The target is an archaeal DUF424 family protein.

Target sequence: MSSMRCEKTGETRMNFIVCAKQGPHANILVVTDADLIGKVIEEGKLQLDLTKKFYQGEEKTKDKVKVMLSTCSHLHLTGKGAVAIGVEMELVNSDKILYVNGVPHAQVIVEN

Starting nanobody, numbered sequentially along the chain: EVQLVESGGGLVQAGGSLRLSCVASGITISGDLMAWYRQPPGNERDWVATIPILLPEYADSVKGRFTVSRDNAKNTLYLQMNSLEPEDTATYYCWDFEYKIWGQGTLVTVSS

A model of the two together, with the target as the first chain:
Amino acid sequence: MSSMRCEKTGETRMNFIVCAKQGPHANILVVTDADLIGKVIEEGKLQLDLTKKFYQGEEKTKDKVKVMLSTCSHLHLTGKGAVAIGVEMELVNSDKILYVNGVPHAQVIVEN
Amino acid sequence: EVQLVESGGGLVQAGGSLRLSCVASGITISGDLMAWYRQPPGNERDWVATIPILLPEYADSVKGRFTVSRDNAKNTLYLQMNSLEPEDTATYYCWDFEYKIWGQGTLVTVSS
Repeated sequence: MSSMRCEKTGETRMNFIVCAKQGPHANILVVTDADLIGKVIEEGKLQLDLTKKFYQGEEKTKDKVKVMLSTCSHLHLTGKGAVAIGVEMELVNSDKILYVNGVPHAQVIVEN
Repeated sequence: EVQLVESGGGLVQAGGSLRLSCVASGITISGDLMAWYRQPPGNERDWVATIPILLPEYADSVKGRFTVSRDNAKNTLYLQMNSLEPEDTATYYCWDFEYKIWGQGTLVTVSS
């Protein structure tokens, strides 16, 4: 492979960790940037503890996440990539995004 | 044995307030995604509020009147209900998304 065709930006294909939490009427889809899993992110009294079982799930690509988001009534999105998908799909109101030490988080009820 | 036990229901006049409790035993609910649901007489269970890691979300019909909180030291989830209306009459249940369990319910009756 020639050096001219090698991507040197350091940007790898971002994937997400996805888990559906079963609710009585509808599922909550938990979508987290894969590179955040296992971290504890804190700012003041706010904490995102991504070591918890709540965030465990299966790795999915962006395209798969978009399909899954179109069928859920509740969203729990953590990370720049995950929240950006929600914004792109017009599921997230930008004034509802909370930042914890620069990491965006959104929790959204989606009408189907 | 694993269980959730709701309490604090009763008869109250419209405009009044009640605080419901959901006490967990056999599990620790700290950091779990939890929710309150209610079942009006003769109807299905409806979502009321989600108690998330960072910000709670509420059904439109209760927004501004109901507040969720938790006390991790007492392993207890709360629902503060203000400005109650006859339409709030229902059996109220808590739900834990991690363990997929219900409480037994506590009846709230709001008279006009």

All structures and outcomes here come from computation, not from binding measurements.

## Round 1

Is the nanobody's L33N/E57I variant a predicted gain, loss or neutral change in binding?

Result: A loss. Originally, L33 in CDR1 rests against target I28 and F54, and E57 in CDR2 against target Q107 and I109. The variant has no reliable pose, and neither substitution can be blamed alone. The starting design remains the current lead.

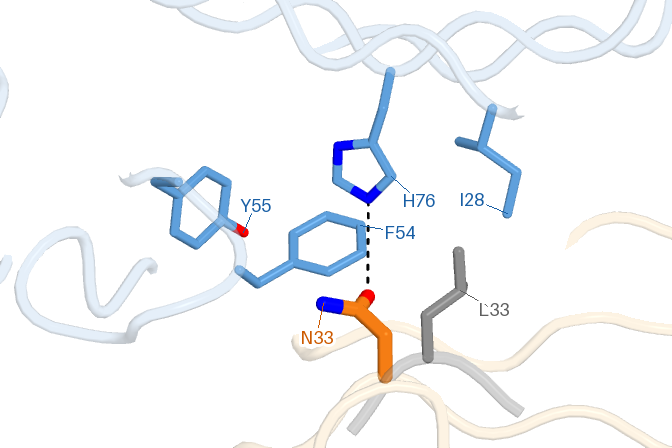
L33N near target I28 and F54, with the old side chain gray, the new one orange and target residues blue. In every panel, a dashed line is a polar contact in that particular model; a bond that most other predictions lack is treated as absent in the text.

## Round 2

Is S30H/F97D predicted to bind less or more avidly than the current lead?

Result: Less avidly, with no dependable pose. S30 in CDR1 only grazes target K52, whereas F97 in CDR3 lies against target K21, Q22, G23 and I28. Trading that ring for a small charged group may be costly, though S30H could contribute.

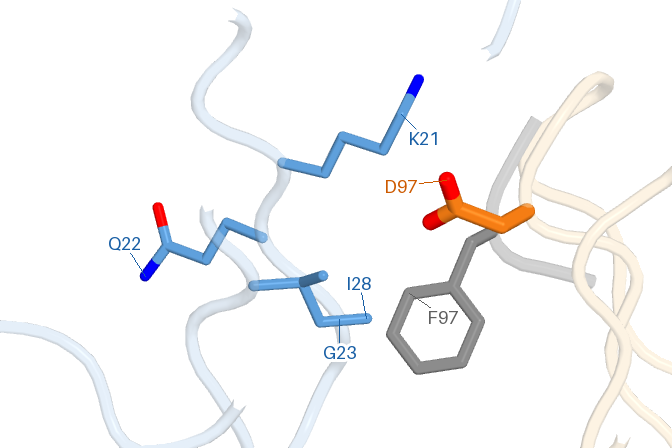
F97D beside target K21, Q22, G23 and I28.

## Round 3

What is the predicted net effect of L33V on binding?

Result: Essentially none, so the lead stays. The shorter valine keeps the contact with target F54 but loses target I28, which suggests that the latter is dispensable here.

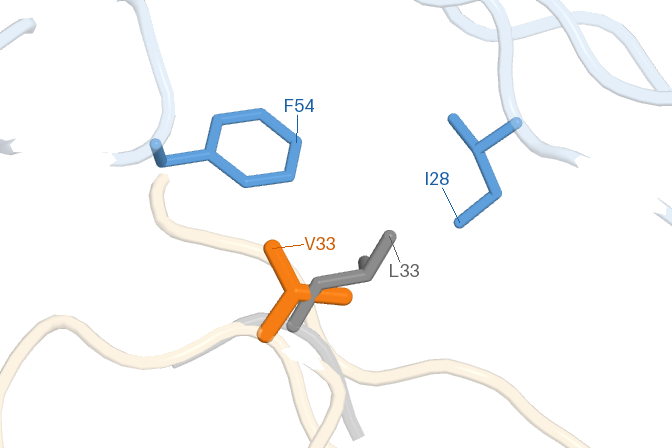
L33V beside target I28 and F54.

## Round 4

Is predicted binding preserved with I53W/W95L?

Result: No, it is reduced. I53 in CDR2 meets target F54 and Y55, and W95 in CDR3 covers target G23 and P24. The variant cannot be placed confidently. Crowding at 53 or lost aromatic surface at 95 could be responsible.

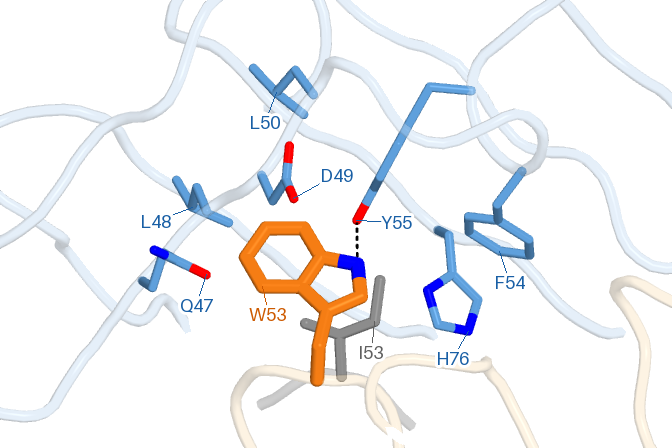
I53W near target F54, Y55 and H76.

## Round 5

Does L54V/E57Q count as a predicted gain, loss or neutral change?

Result: A gain, and it becomes the current lead. In CDR2, L54 touches target L46, L48, L98, V100 and H105; valine retains only L48 and H105. Q57 keeps glutamate's neighbors, target Q107 and I109, without its charge.

Elsewhere, binder D60 gains a backbone hydrogen bond with target E111, while binder L33 leaves target I28 and binder P52 leaves target Q107. The contacts do not reveal which substitution helps.

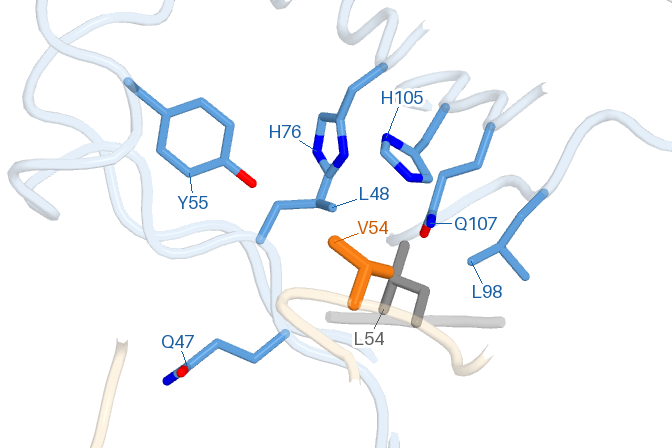
L54V near target L48, L98 and H105.

## Round 6

Would F97L/K100L be expected to bind less or more avidly than the current lead?

Result: Less avidly, and its placement is uncertain. Leucine removes the F97 ring from target K21, Q22, G23 and I28, while K100L removes a charged CDR3 side chain from beside target Q22. Either could matter.

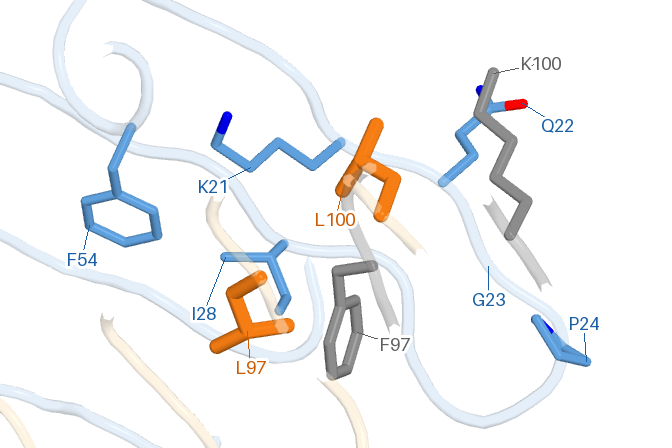
F97L and K100L near target K21, Q22, G23 and I28.

## Round 7

What net effect does I53V have on modelled binding?

Result: A net loss. In the lead, I53 nestles against target F54, Y55 and H76. Valine is just one carbon smaller, yet gives no reliable pose, suggesting that this patch needs isoleucine's reach.

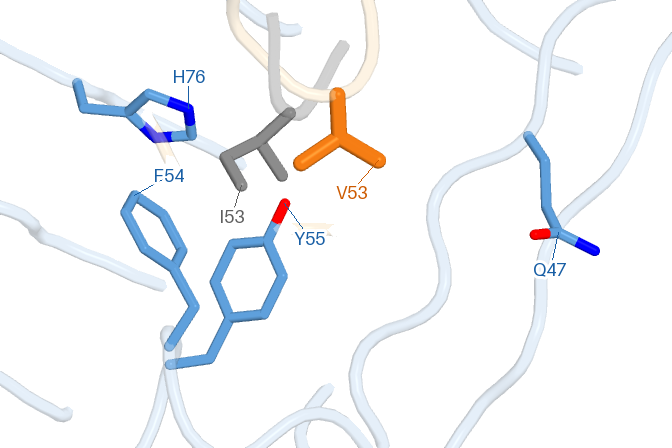
I53V beside target F54, Y55 and H76.

## Round 8

Does L55F/Q57S preserve predicted binding?

Result: No, it is reduced. In CDR2, F55 keeps leucine's contact with target L98 and adds target H105 and Q107, but the short S57 only brushes target Q107 and I109. Lost contact at 57 may outweigh the additions, though the substitutions are not separated.

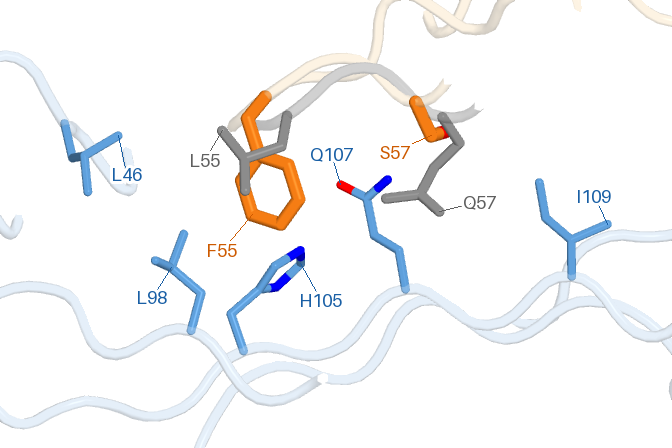
L55F and Q57S near target L98, H105, Q107 and I109.

## Round 9

Is L55G a gain, a loss or neutral for predicted binding?

Result: A large loss, with no trustworthy pose. Glycine removes the side chain that meets target L98 and makes the loop more flexible. Nonpolar bulk at 55 therefore appears important.

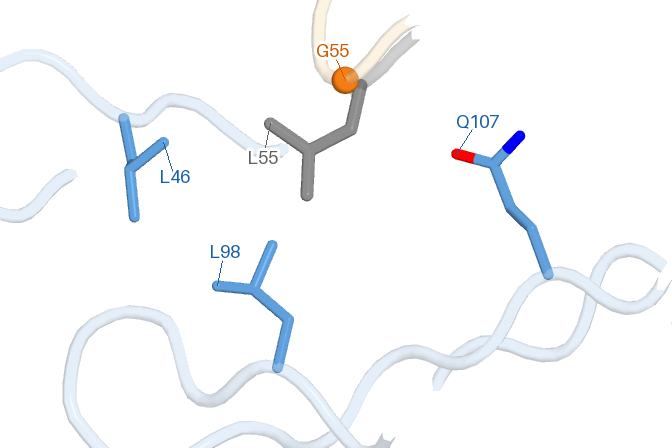
L55G, laid onto the lead's pose, near target L46, L98 and Q107.

## Round 10

Is Q57Y/F97L modelled as binding less or more avidly than the current lead?

Result: Far less avidly, with no settled pose. Tyrosine brings a bulky ring to where Q57 meets target Q107 and I109, while leucine again removes the ring beside target K21, Q22, G23 and I28. Both F97L variants fare worse, but each carries a second substitution.

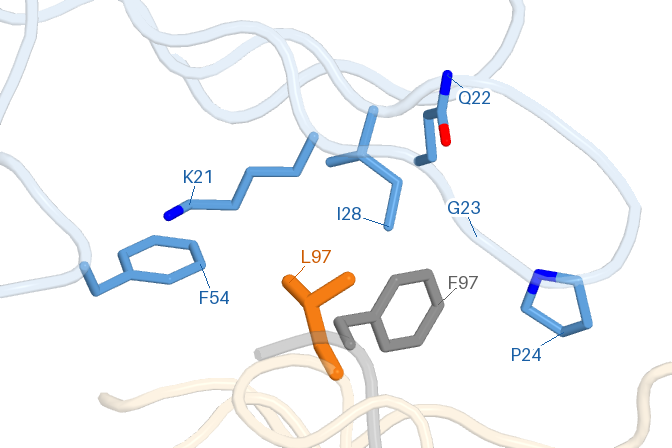
F97L near target K21, Q22, G23 and I28.

## Round 11

What is the net predicted effect of L33V/V54Q?

Result: A large net loss, leaving the pose unresolved. In the lead, L33 touches target F54, and V54 touches target L48 and H105. Since L33V is tolerated in the starting design, suspicion falls on the longer, polar glutamine.

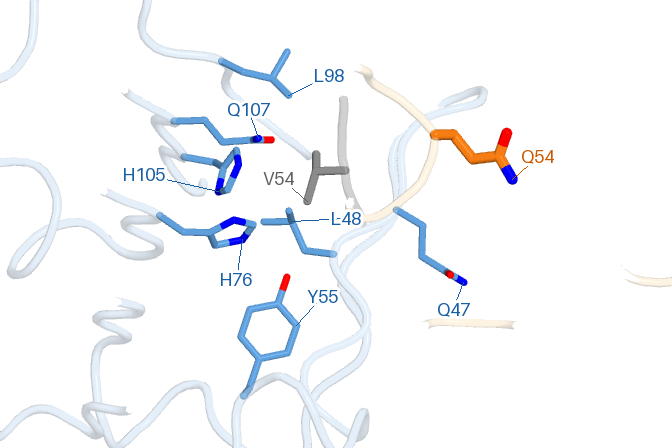
V54Q, laid onto the lead's pose, near target L48 and H105.

## Round 12

Is binding expected to be preserved with G31Q/V54S?

Result: No, it is greatly reduced, and no reliable pose emerges. Serine offers target L48 and H105 less nonpolar surface than valine. G31 scarcely contacts target K52, but replacing a glycine could also reshape CDR1.

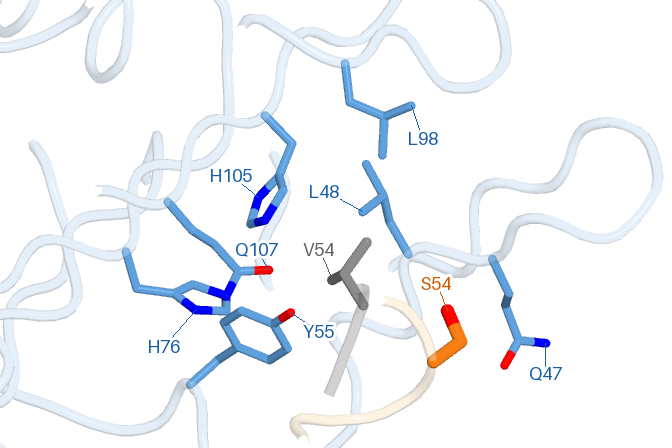
V54S, laid onto the lead's pose, near target L48 and H105.

## Round 13

Should V54T/E98V be labelled a predicted gain, loss or neutral change?

Result: A large loss, with uncertain placement. Threonine keeps valine's shape but brings a hydroxyl toward target L48 and H105. E98V, in CDR3, removes the charge that forms a salt bridge with target K21. Both are plausible costs.

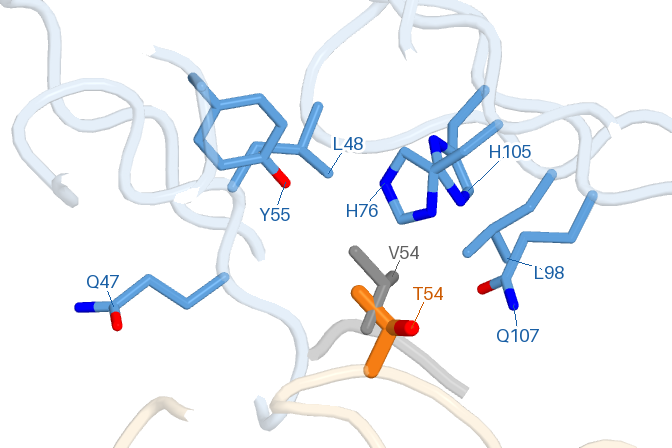
V54T, laid onto the lead's pose, near target L48 and H105.

## Round 14

Is V54M/E98G predicted to bind less or more avidly than the current lead?

Result: Far less avidly, again without a dependable pose. Methionine is nonpolar, so polarity beside target L48 cannot explain every loss involving position 54. Its shape may fit poorly, or giving up the salt bridge from E98 to target K21 may dominate.

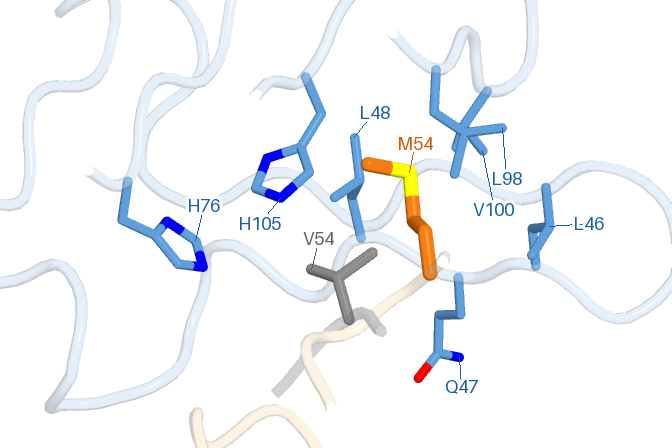
V54M near target L46, L48 and H105.

## Round 15

What net effect on predicted binding follows from T28D/P52F?

Result: A large net gain, making this the current lead. Neither old residue has a steady contact in the previous lead. D28 in CDR1 just reaches target K52, while F52 in CDR2 settles against target L48, H76 and H105.

The pose shifts, and binder D32 forms a salt bridge with target K52. Binder I53 moves from target F54 and Y55 to target L46 and L98, and binder V54 leaves target L48. The new aromatic packing is a plausible driver, but P52F is not tested alone.

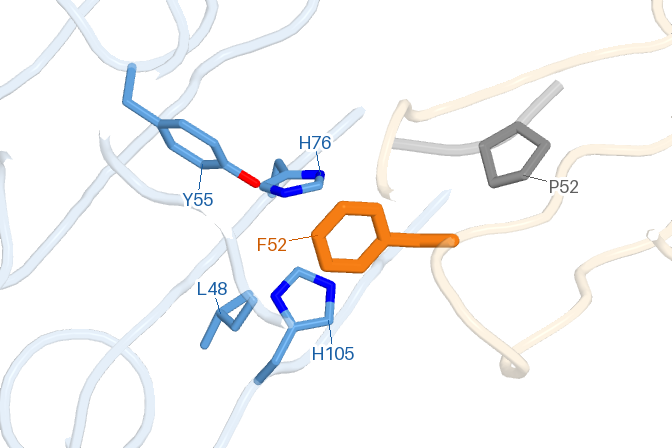
P52F beside target L48, H76 and H105.

## Round 16

Is predicted binding preserved with L55F?

Result: Preserved and improved, so it becomes the current lead. Phenylalanine, like leucine, contacts target L98. Binder framework residues R45 and W47 gain backbone hydrogen bonds with target N112, while binder I53 loses target L98. The larger ring may subtly reseat the nanobody. Unlike in round 8, it is accompanied by Q57, D28 and F52, so context may explain the different outcome.

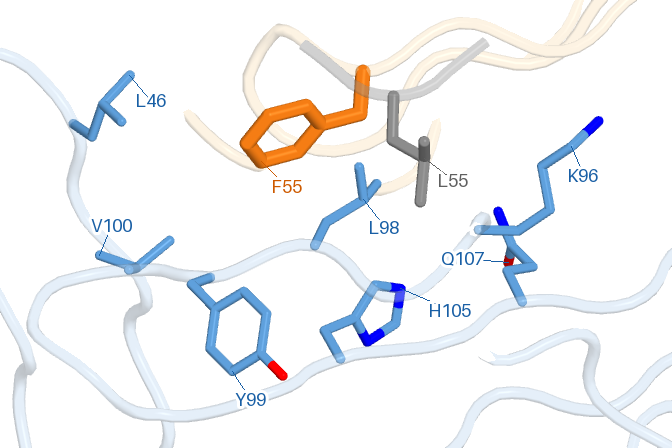
L55F near target L46, L98 and H105.

## What the target wants

The best design carries T28D, P52F, L54V, L55F and E57Q. It has a confidently modelled interface and is predicted to bind far better than the start.

Final sequence: EVQLVESGGGLVQAGGSLRLSCVASGIDISGDLMAWYRQPPGNERDWVATIFIVFPQYADSVKGRFTVSRDNAKNTLYLQMNSLEPEDTATYYCWDFEYKIWGQGTLVTVSS

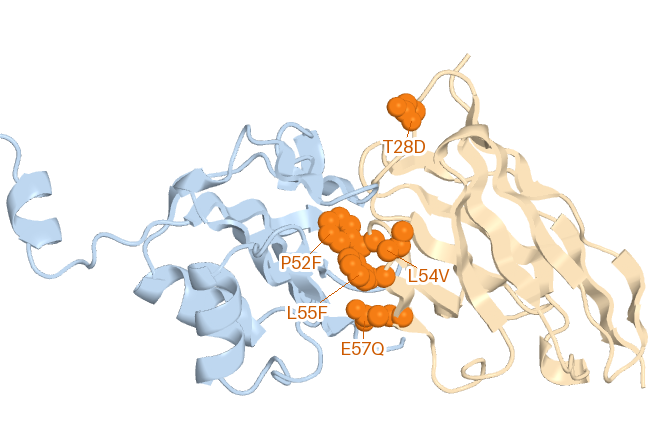
The final complex, with the target pale blue, the binder pale orange and side chains that differ from the start as orange spheres.

The predictions favor a nonpolar CDR2 against the target's strands. Binder F52 meets target L48, H76 and H105; binder I53 and V54 share target L46; and binder F55 covers target L98. At binder position 57 they favor glutamine, which hydrogen-bonds to the backbone of target Q107 and touches target I109.

The favored design also keeps a nonpolar residue at 33 against target F54, and aromatic W95 and F97 against target P24, with F97 also reaching target I28, F54 and H74. Acidic binder residues face the target's K52–F54 stretch: D32 forms a salt bridge with target K52, and E98 now hydrogen-bonds to the backbone of target K53 and F54. The framework contributes too, through Y37 at target P24 and H25, and R45, D46 and W47 at target N112.

The clearest things to avoid are shortening binder I53 and stripping the side chain from position 55, each unfavorable alone in the earlier pose. More tentatively, because the evidence comes from paired substitutions, the predictions disfavor polar residues at 54, losing the ring at 97 and removing the acid at 98.